A minibinder against the Rhodospirillales LPS-assembly lipoprotein

The surface covered on this target, the LPS-assembly lipoprotein from Rhodospirillales, comprised an exposed strand edge, the neighbouring sheet face, and flanking loops and helices. The binder was a 76-residue protein with three helices and one strand.

Target sequence: MSLSRRELARFLAGTAALGPAFALAACGFQPLYGQRANNESVAASLASVRVEPLSDRAGQQMHNFLRDRLNPTGQPLSPSYRLELQLFETVTEFGVLRDETATRANLRMSADFALLNYDGQSPLLAGRSSSTTSFDILTNPFATAVSEDDARARALRELADDIETRLALYFSR

Starting binder: QLSRAYERWLRRVERRVRRVRRDNRRNGNYTQEEARQLRQQRLQNGGQQQGPQQYTYQFTYYSPSFARWMQELARQ

Predicted structure:
Amino acid sequence: MSLSRRELARFLAGTAALGPAFALAACGFQPLYGQRANNESVAASLASVRVEPLSDRAGQQMHNFLRDRLNPTGQPLSPSYRLELQLFETVTEFGVLRDETATRANLRMSADFALLNYDGQSPLLAGRSSSTTSFDILTNPFATAVSEDDARARALRELADDIETRLALYFSR
Amino acid sequence: QLSRAYERWLRRVERRVRRVRRDNRRNGNYTQEEARQLRQQRLQNGGQQQGPQQYTYQFTYYSPSFARWMQELARQ
Repeated sequence: MSLSRRELARFLAGTAALGPAFALAACGFQPLYGQRANNESVAASLASVRVEPLSDRAGQQMHNFLRDRLNPTGQPLSPSYRLELQLFETVTEFGVLRDETATRANLRMSADFALLNYDGQSPLLAGRSSSTTSFDILTNPFATAVSEDDARARALRELADDIETRLALYFSR
Repeated sequence: QLSRAYERWLRRVERRVRRVRRDNRRNGNYTQEEARQLRQQRLQNGGQQQGPQQYTYQFTYYSPSFARWMQELARQ
């Protein structure tokens, strides 16, 4: 349940034929070993994805969140795939009250991403993921910075979850 | 073989890459520190709010690999 409604709609519009294949693979025959073998194949495929790095602290956080999900035992020595992504962040701050009461901000993180064969140039899967979180703007700027960093990390985790889910669905075909 | 959805995605990404390159050449986006300093300045100046005021900041996180890949696609 990690996907936003908008991201799911866009992703499904681009990969509509893929969704039914995943559902069909999950139904009809459920010997424990068959389902386990498919899950192990998906996990092996995810583990073979090299995640390309990004700049700055937030880029490093996203890189780490993706690696934790895709490559929990470490990055592949001989990757079969690579994941390309570009991050964009928009922060919208609402109002400042005269009494300096805290106001709020929305933080939207979005990623354009593509899965490719490691040496390829044509995407096997491409999409966009977005997450919006919020934080309070307080009169103490240090407290606000901590709240903002937490909101950013939460948004990045939601993106990493969404991207992992989309990759897993792709590989389950 | 490319689907229509994939072709639309490629065009959208290409336009975003061009926009990012243009923004990087003209000036950078605000750094996080610059945005925080502007926020603090607004709070210290204290203004009466007649209704919601909104301030929007945009940040990009550079990916050399993504940029090289987009350049390669553009050559095709």

Every structure here, and every verdict on whether a change strengthened, weakened or maintained binding, was computed rather than measured. Each design was compared with the parent sequence, the best one up to that point.

The first design, Y6R/Q76F, was predicted to be damaging. In the binder's first helix, Y6 had rested against target P123 and A126; arginine instead hydrogen-bonded to the backbone of P123 and L124. The terminal phenylalanine found no lasting partner. Losing the tyrosine ring was a plausible cause, though the changes were not separated.

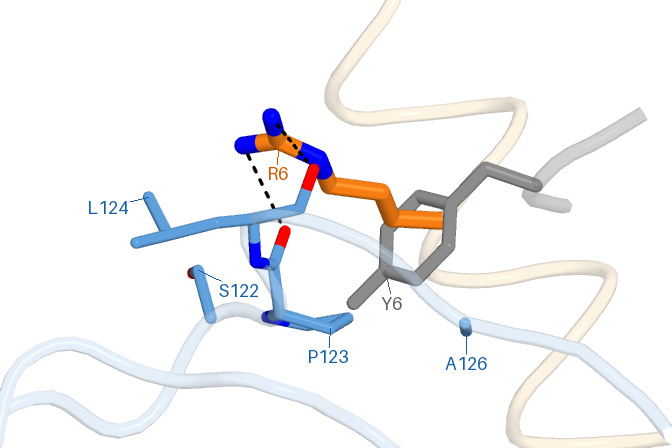
Y6R, with the old side chain in gray, the new in orange, and target S122, P123, L124 and A126 in blue. Throughout, dashed lines are the polar contacts of just the one model drawn; the text goes by what most predictions agree on, which may be fewer bonds.

Q40I, in the second helix, was predicted to be tolerated. Both side chains lay against target P141, suggesting that this contact did not need the glutamine amide. With nothing gained, the parent sequence stayed.

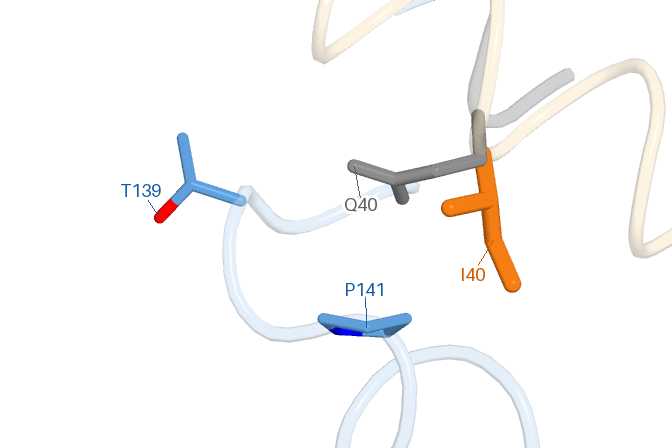
Q40I beside target T139 and P141.

Predicted binding was weaker for W9S/L43Y. Binder W9 had covered target F113, A114 and A126 and hydrogen-bonded to the G127 backbone, and serine kept none of this. In the second helix, the new tyrosine reached target T101, but apparently could not compensate for the missing indole.

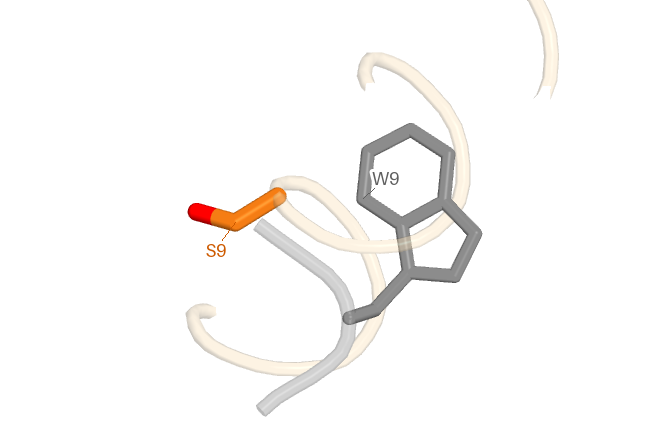
W9S, with the old binder laid onto the new pose and no target residue near enough to draw.

W9N alone was also predicted to be damaging. Of the tryptophan's target partners, asparagine retained only A126. This isolated binder position 9 and suggested that a small polar group could not replace a broad ring on the sheet face.

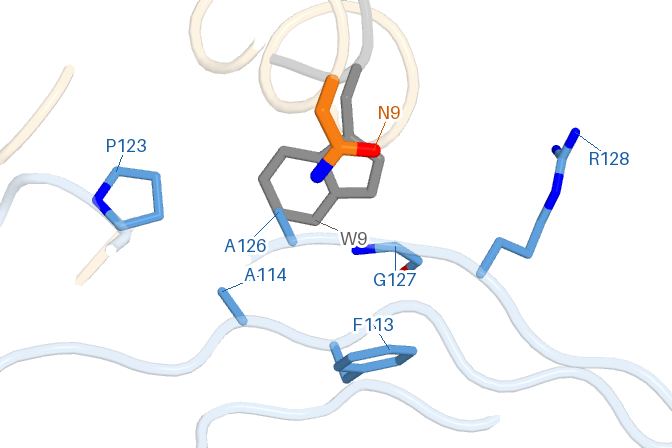
W9N with target F113, A114, P123, A126, G127 and R128.

V13P/Y57L left predicted binding about the same and was not kept. On the binder strand, leucine preserved the backbone hydrogen bond to target V91 while giving up the ring's contact with E93. Proline lost the valine's contact with target D112, and binder W9 lost its packing too. The contacts did not explain why this cost so little.

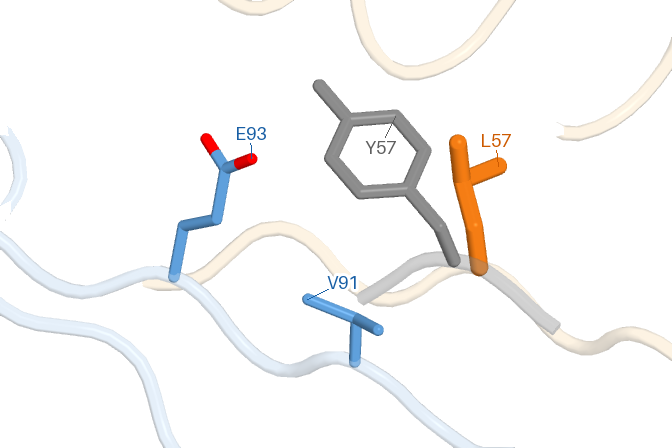
Y57L next to target V91 and E93.

A5D/R39V was predicted to be severely damaging, and the binder could no longer be placed reliably. Binder A5 had made no stable contact. R39, however, had stretched from the second helix across target F135, I137 and T144, forming salt bridges with E93 and E148. Valine offered neither that reach nor that charge, making it the likelier culprit.

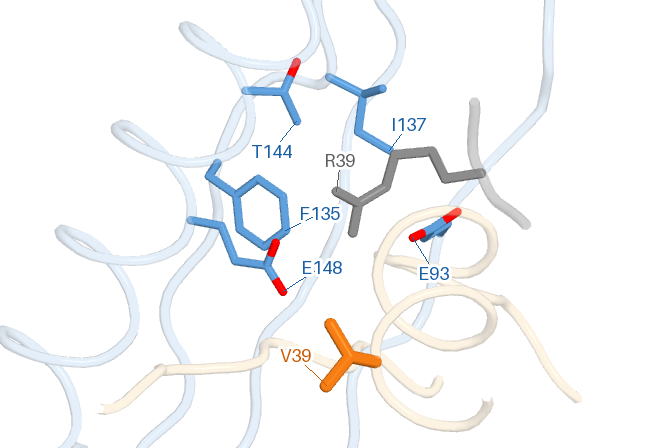
R39V laid onto the earlier design's pose, with target E93, F135, I137, T144 and E148.

The strand change Y55Q was predicted to be tolerated, without displacing the parent sequence. This position held target E93 through a main-chain hydrogen bond, which glutamine also supplied.

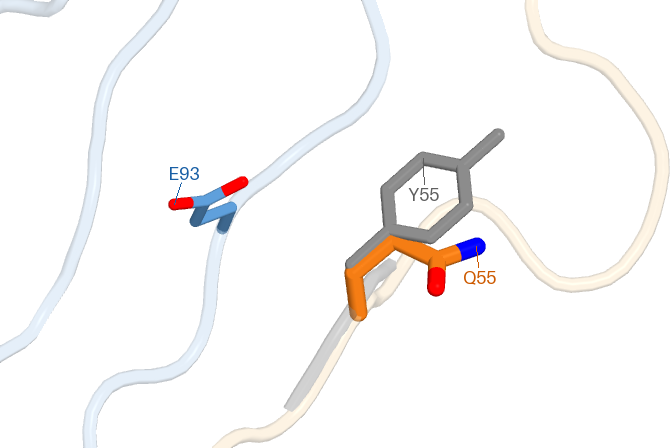
Y55Q opposite target E93.

With V20W/W69Q, predicted binding was weaker. In the third helix, binder W69 had nestled among target E84, A114, L116, Q121 and P123, hydrogen-bonding to the Q121 backbone; glutamine let go of that patch. The new tryptophan in the first helix kept target F88 and added E89. Either the vacated patch or the added bulk could have been responsible.

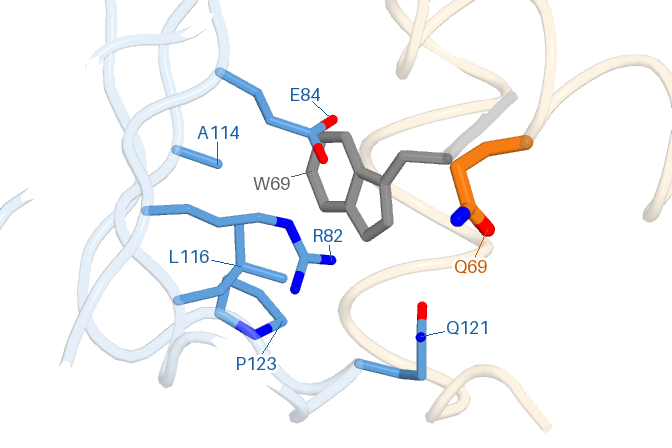
W69Q with target R82, E84, A114, L116, Q121 and P123.

V13M/R39L gave much weaker predicted binding, with no dependable placement of the binder. Leucine could offer hydrocarbon to target F135 and I137, but no charge to E93 or E148. Since binder position 13 had earlier accepted even proline, suspicion fell on the loss of arginine.

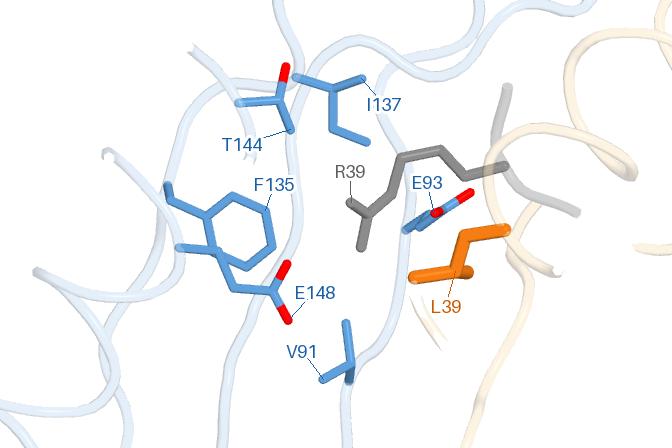
R39L among target V91, E93, F135, I137, T144 and E148.

W9Y/F66S was predicted to be damaging. Tyrosine still covered target F113 and A114 and hydrogen-bonded to the D112 backbone, but missed A126 and G127. In the third helix, serine made a hydrogen bond to target E84 while surrendering the phenylalanine's packing along E84, L85 and Q86. Both changes reduced aromatic surface, and either may have mattered.

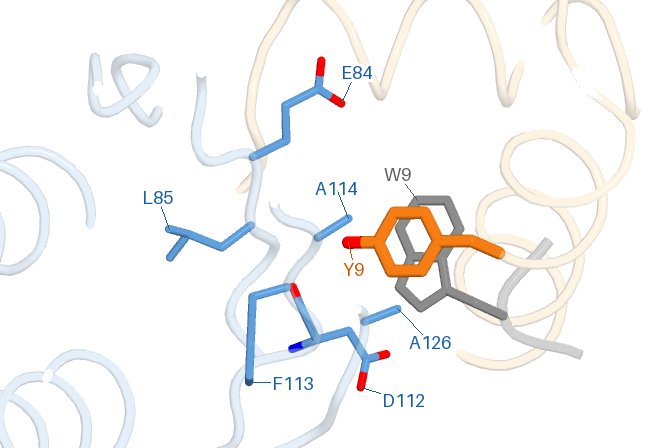
W9Y, with the old binder laid onto the new pose, near target E84, L85, D112, F113, A114 and A126.

For R39L/Y57F, predicted binding was far weaker and the bound arrangement was uncertain. Y57F removed only a hydroxyl at a position that had accepted leucine. The simplest reading was again that the target's E93 and E148 needed the binder's arginine, although R39 was never changed alone.

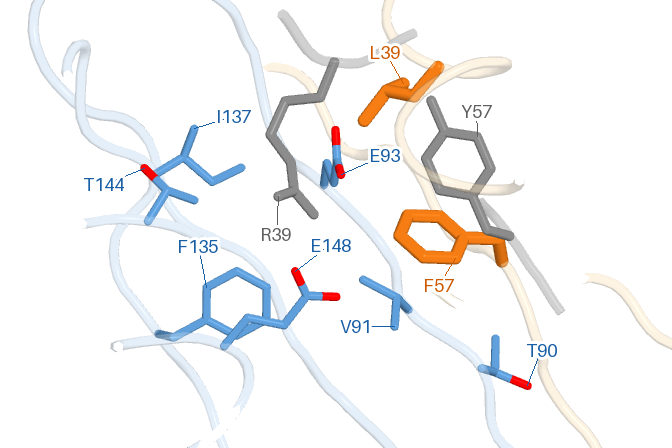
R39L/Y57F laid onto the earlier design's pose, with target V91, E93, F135, I137, T144 and E148.

V20W/P64F was predicted to be highly damaging, leaving no trustworthy model of the complex. Binder V20 had touched target F88, while P64 had only grazed target P53, so lost contacts explained little. The proline may have shaped the start of the third helix, or the larger rings may have crowded the interface.

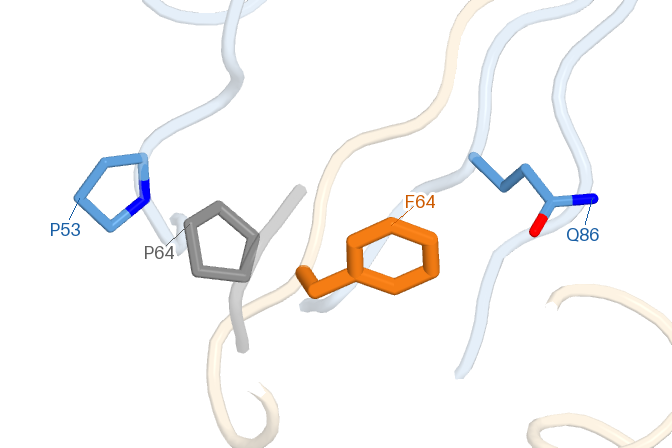
P64F near target P53 and Q86.

F59W/S63Y was predicted to be advantageous and became the parent sequence. On the binder strand, F59 had engaged target E89, whereas tryptophan leaned on V91, a reasonable hydrophobic partner for a larger ring. In the following loop, tyrosine lost the serine's hydrogen bond to the target L85 backbone and only brushed L54 and Q86. Binder Y6 also picked up target E84 and L116, so the gain could not be assigned to one contact.

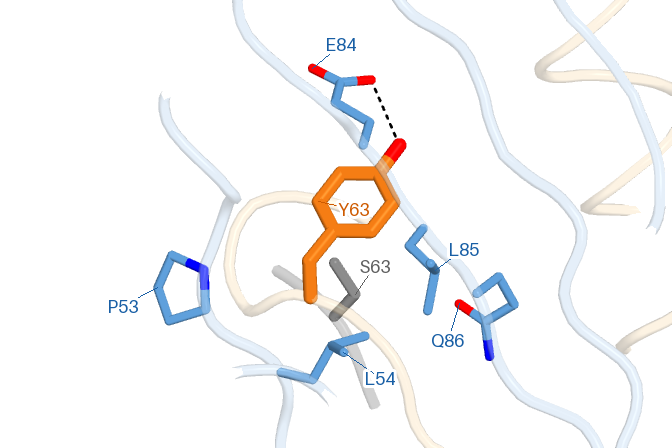
S63Y with target P53, L54, E84, L85 and Q86.

T60M made predicted binding stronger and was carried forward. This strand position contacted target F88 both before and after. The longer, less polar methionine probably fitted the aromatic ring better, as sulfur-containing side chains often do, though no new partner appeared.

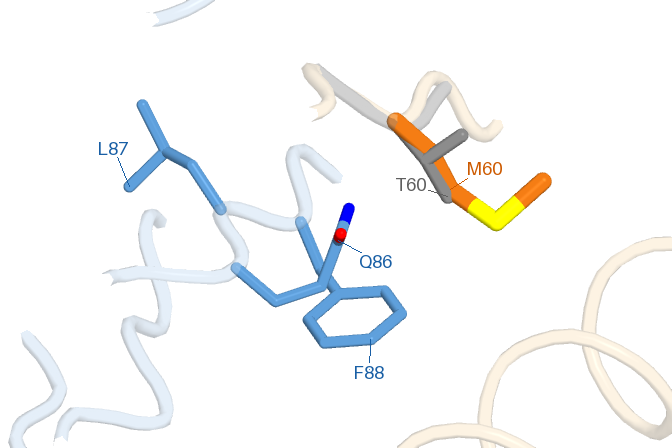
T60M alongside target Q86, L87 and F88.

Y63S/W69Y was predicted to be advantageous, and both changes entered the parent sequence. Binder Y63 had by then settled against target E84 and L85; the restored serine instead hydrogen-bonded to E52 and Q86, and binder S65 also bonded to target E52. Binder W69 had already lost its hold on the target, and tyrosine did not regain it. The polar network seemed the likelier benefit, hinting that the earlier gain had owed more to W59 than to Y63.

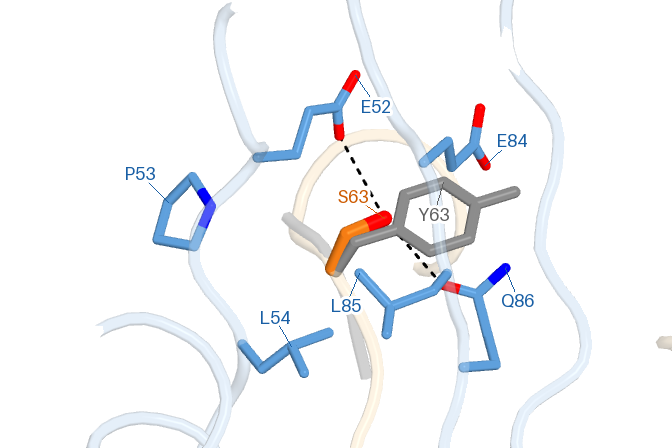
Y63S among target E52, P53, L54, E84, L85 and Q86.

Y62L was predicted to be tolerated but was not adopted. Leucine kept this binder loop's backbone hydrogen bonds to target S55 and its contact with Q86, so the ring appeared dispensable.

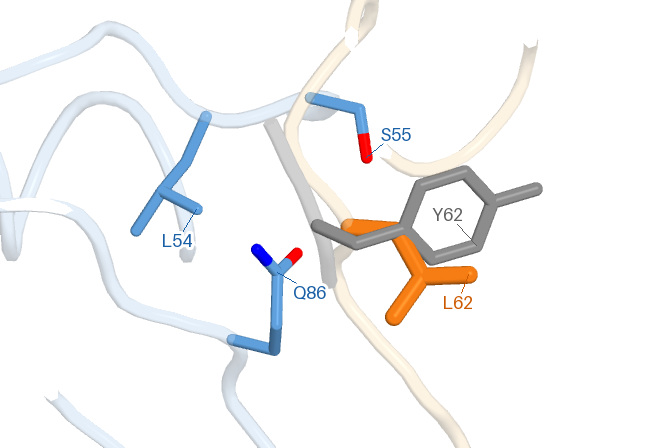
Y62L beside target L54, S55 and Q86.

The best design overall carried F59W/T60M/W69Y, with position 63 back at serine. Its predicted binding was much stronger than that of the start, and its interface was modelled with confidence.

Final binder: QLSRAYERWLRRVERRVRRVRRDNRRNGNYTQEEARQLRQQRLQNGGQQQGPQQYTYQWMYYSPSFARYMQELARQ

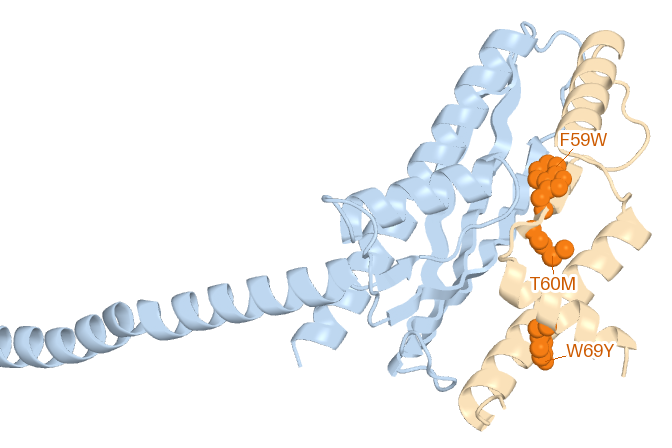
The final complex, with the target in pale blue, the binder in pale orange, and side chains that differ from the start as orange spheres.

The predictions favored a binder whose strand paired with the target edge from L87 to G95. Binder positions 55, 57 and 62 worked largely through their backbones and accepted other side chains. Methionine was preferred at 60, against target F88, and probably tryptophan at 59, against target V91. Flanking the strand, the models favored arginine at binder position 39 for target E93 and E148, tryptophan at 9 over target F113 and A114, and, less certainly, aromatic rings at binder positions 6 and 66 and a small hydrogen-bonding residue at 63. They argued against neutral aliphatic residues at 39, small polar ones at 9, and, on the evidence of paired changes only, bulky rings at 20 and 64.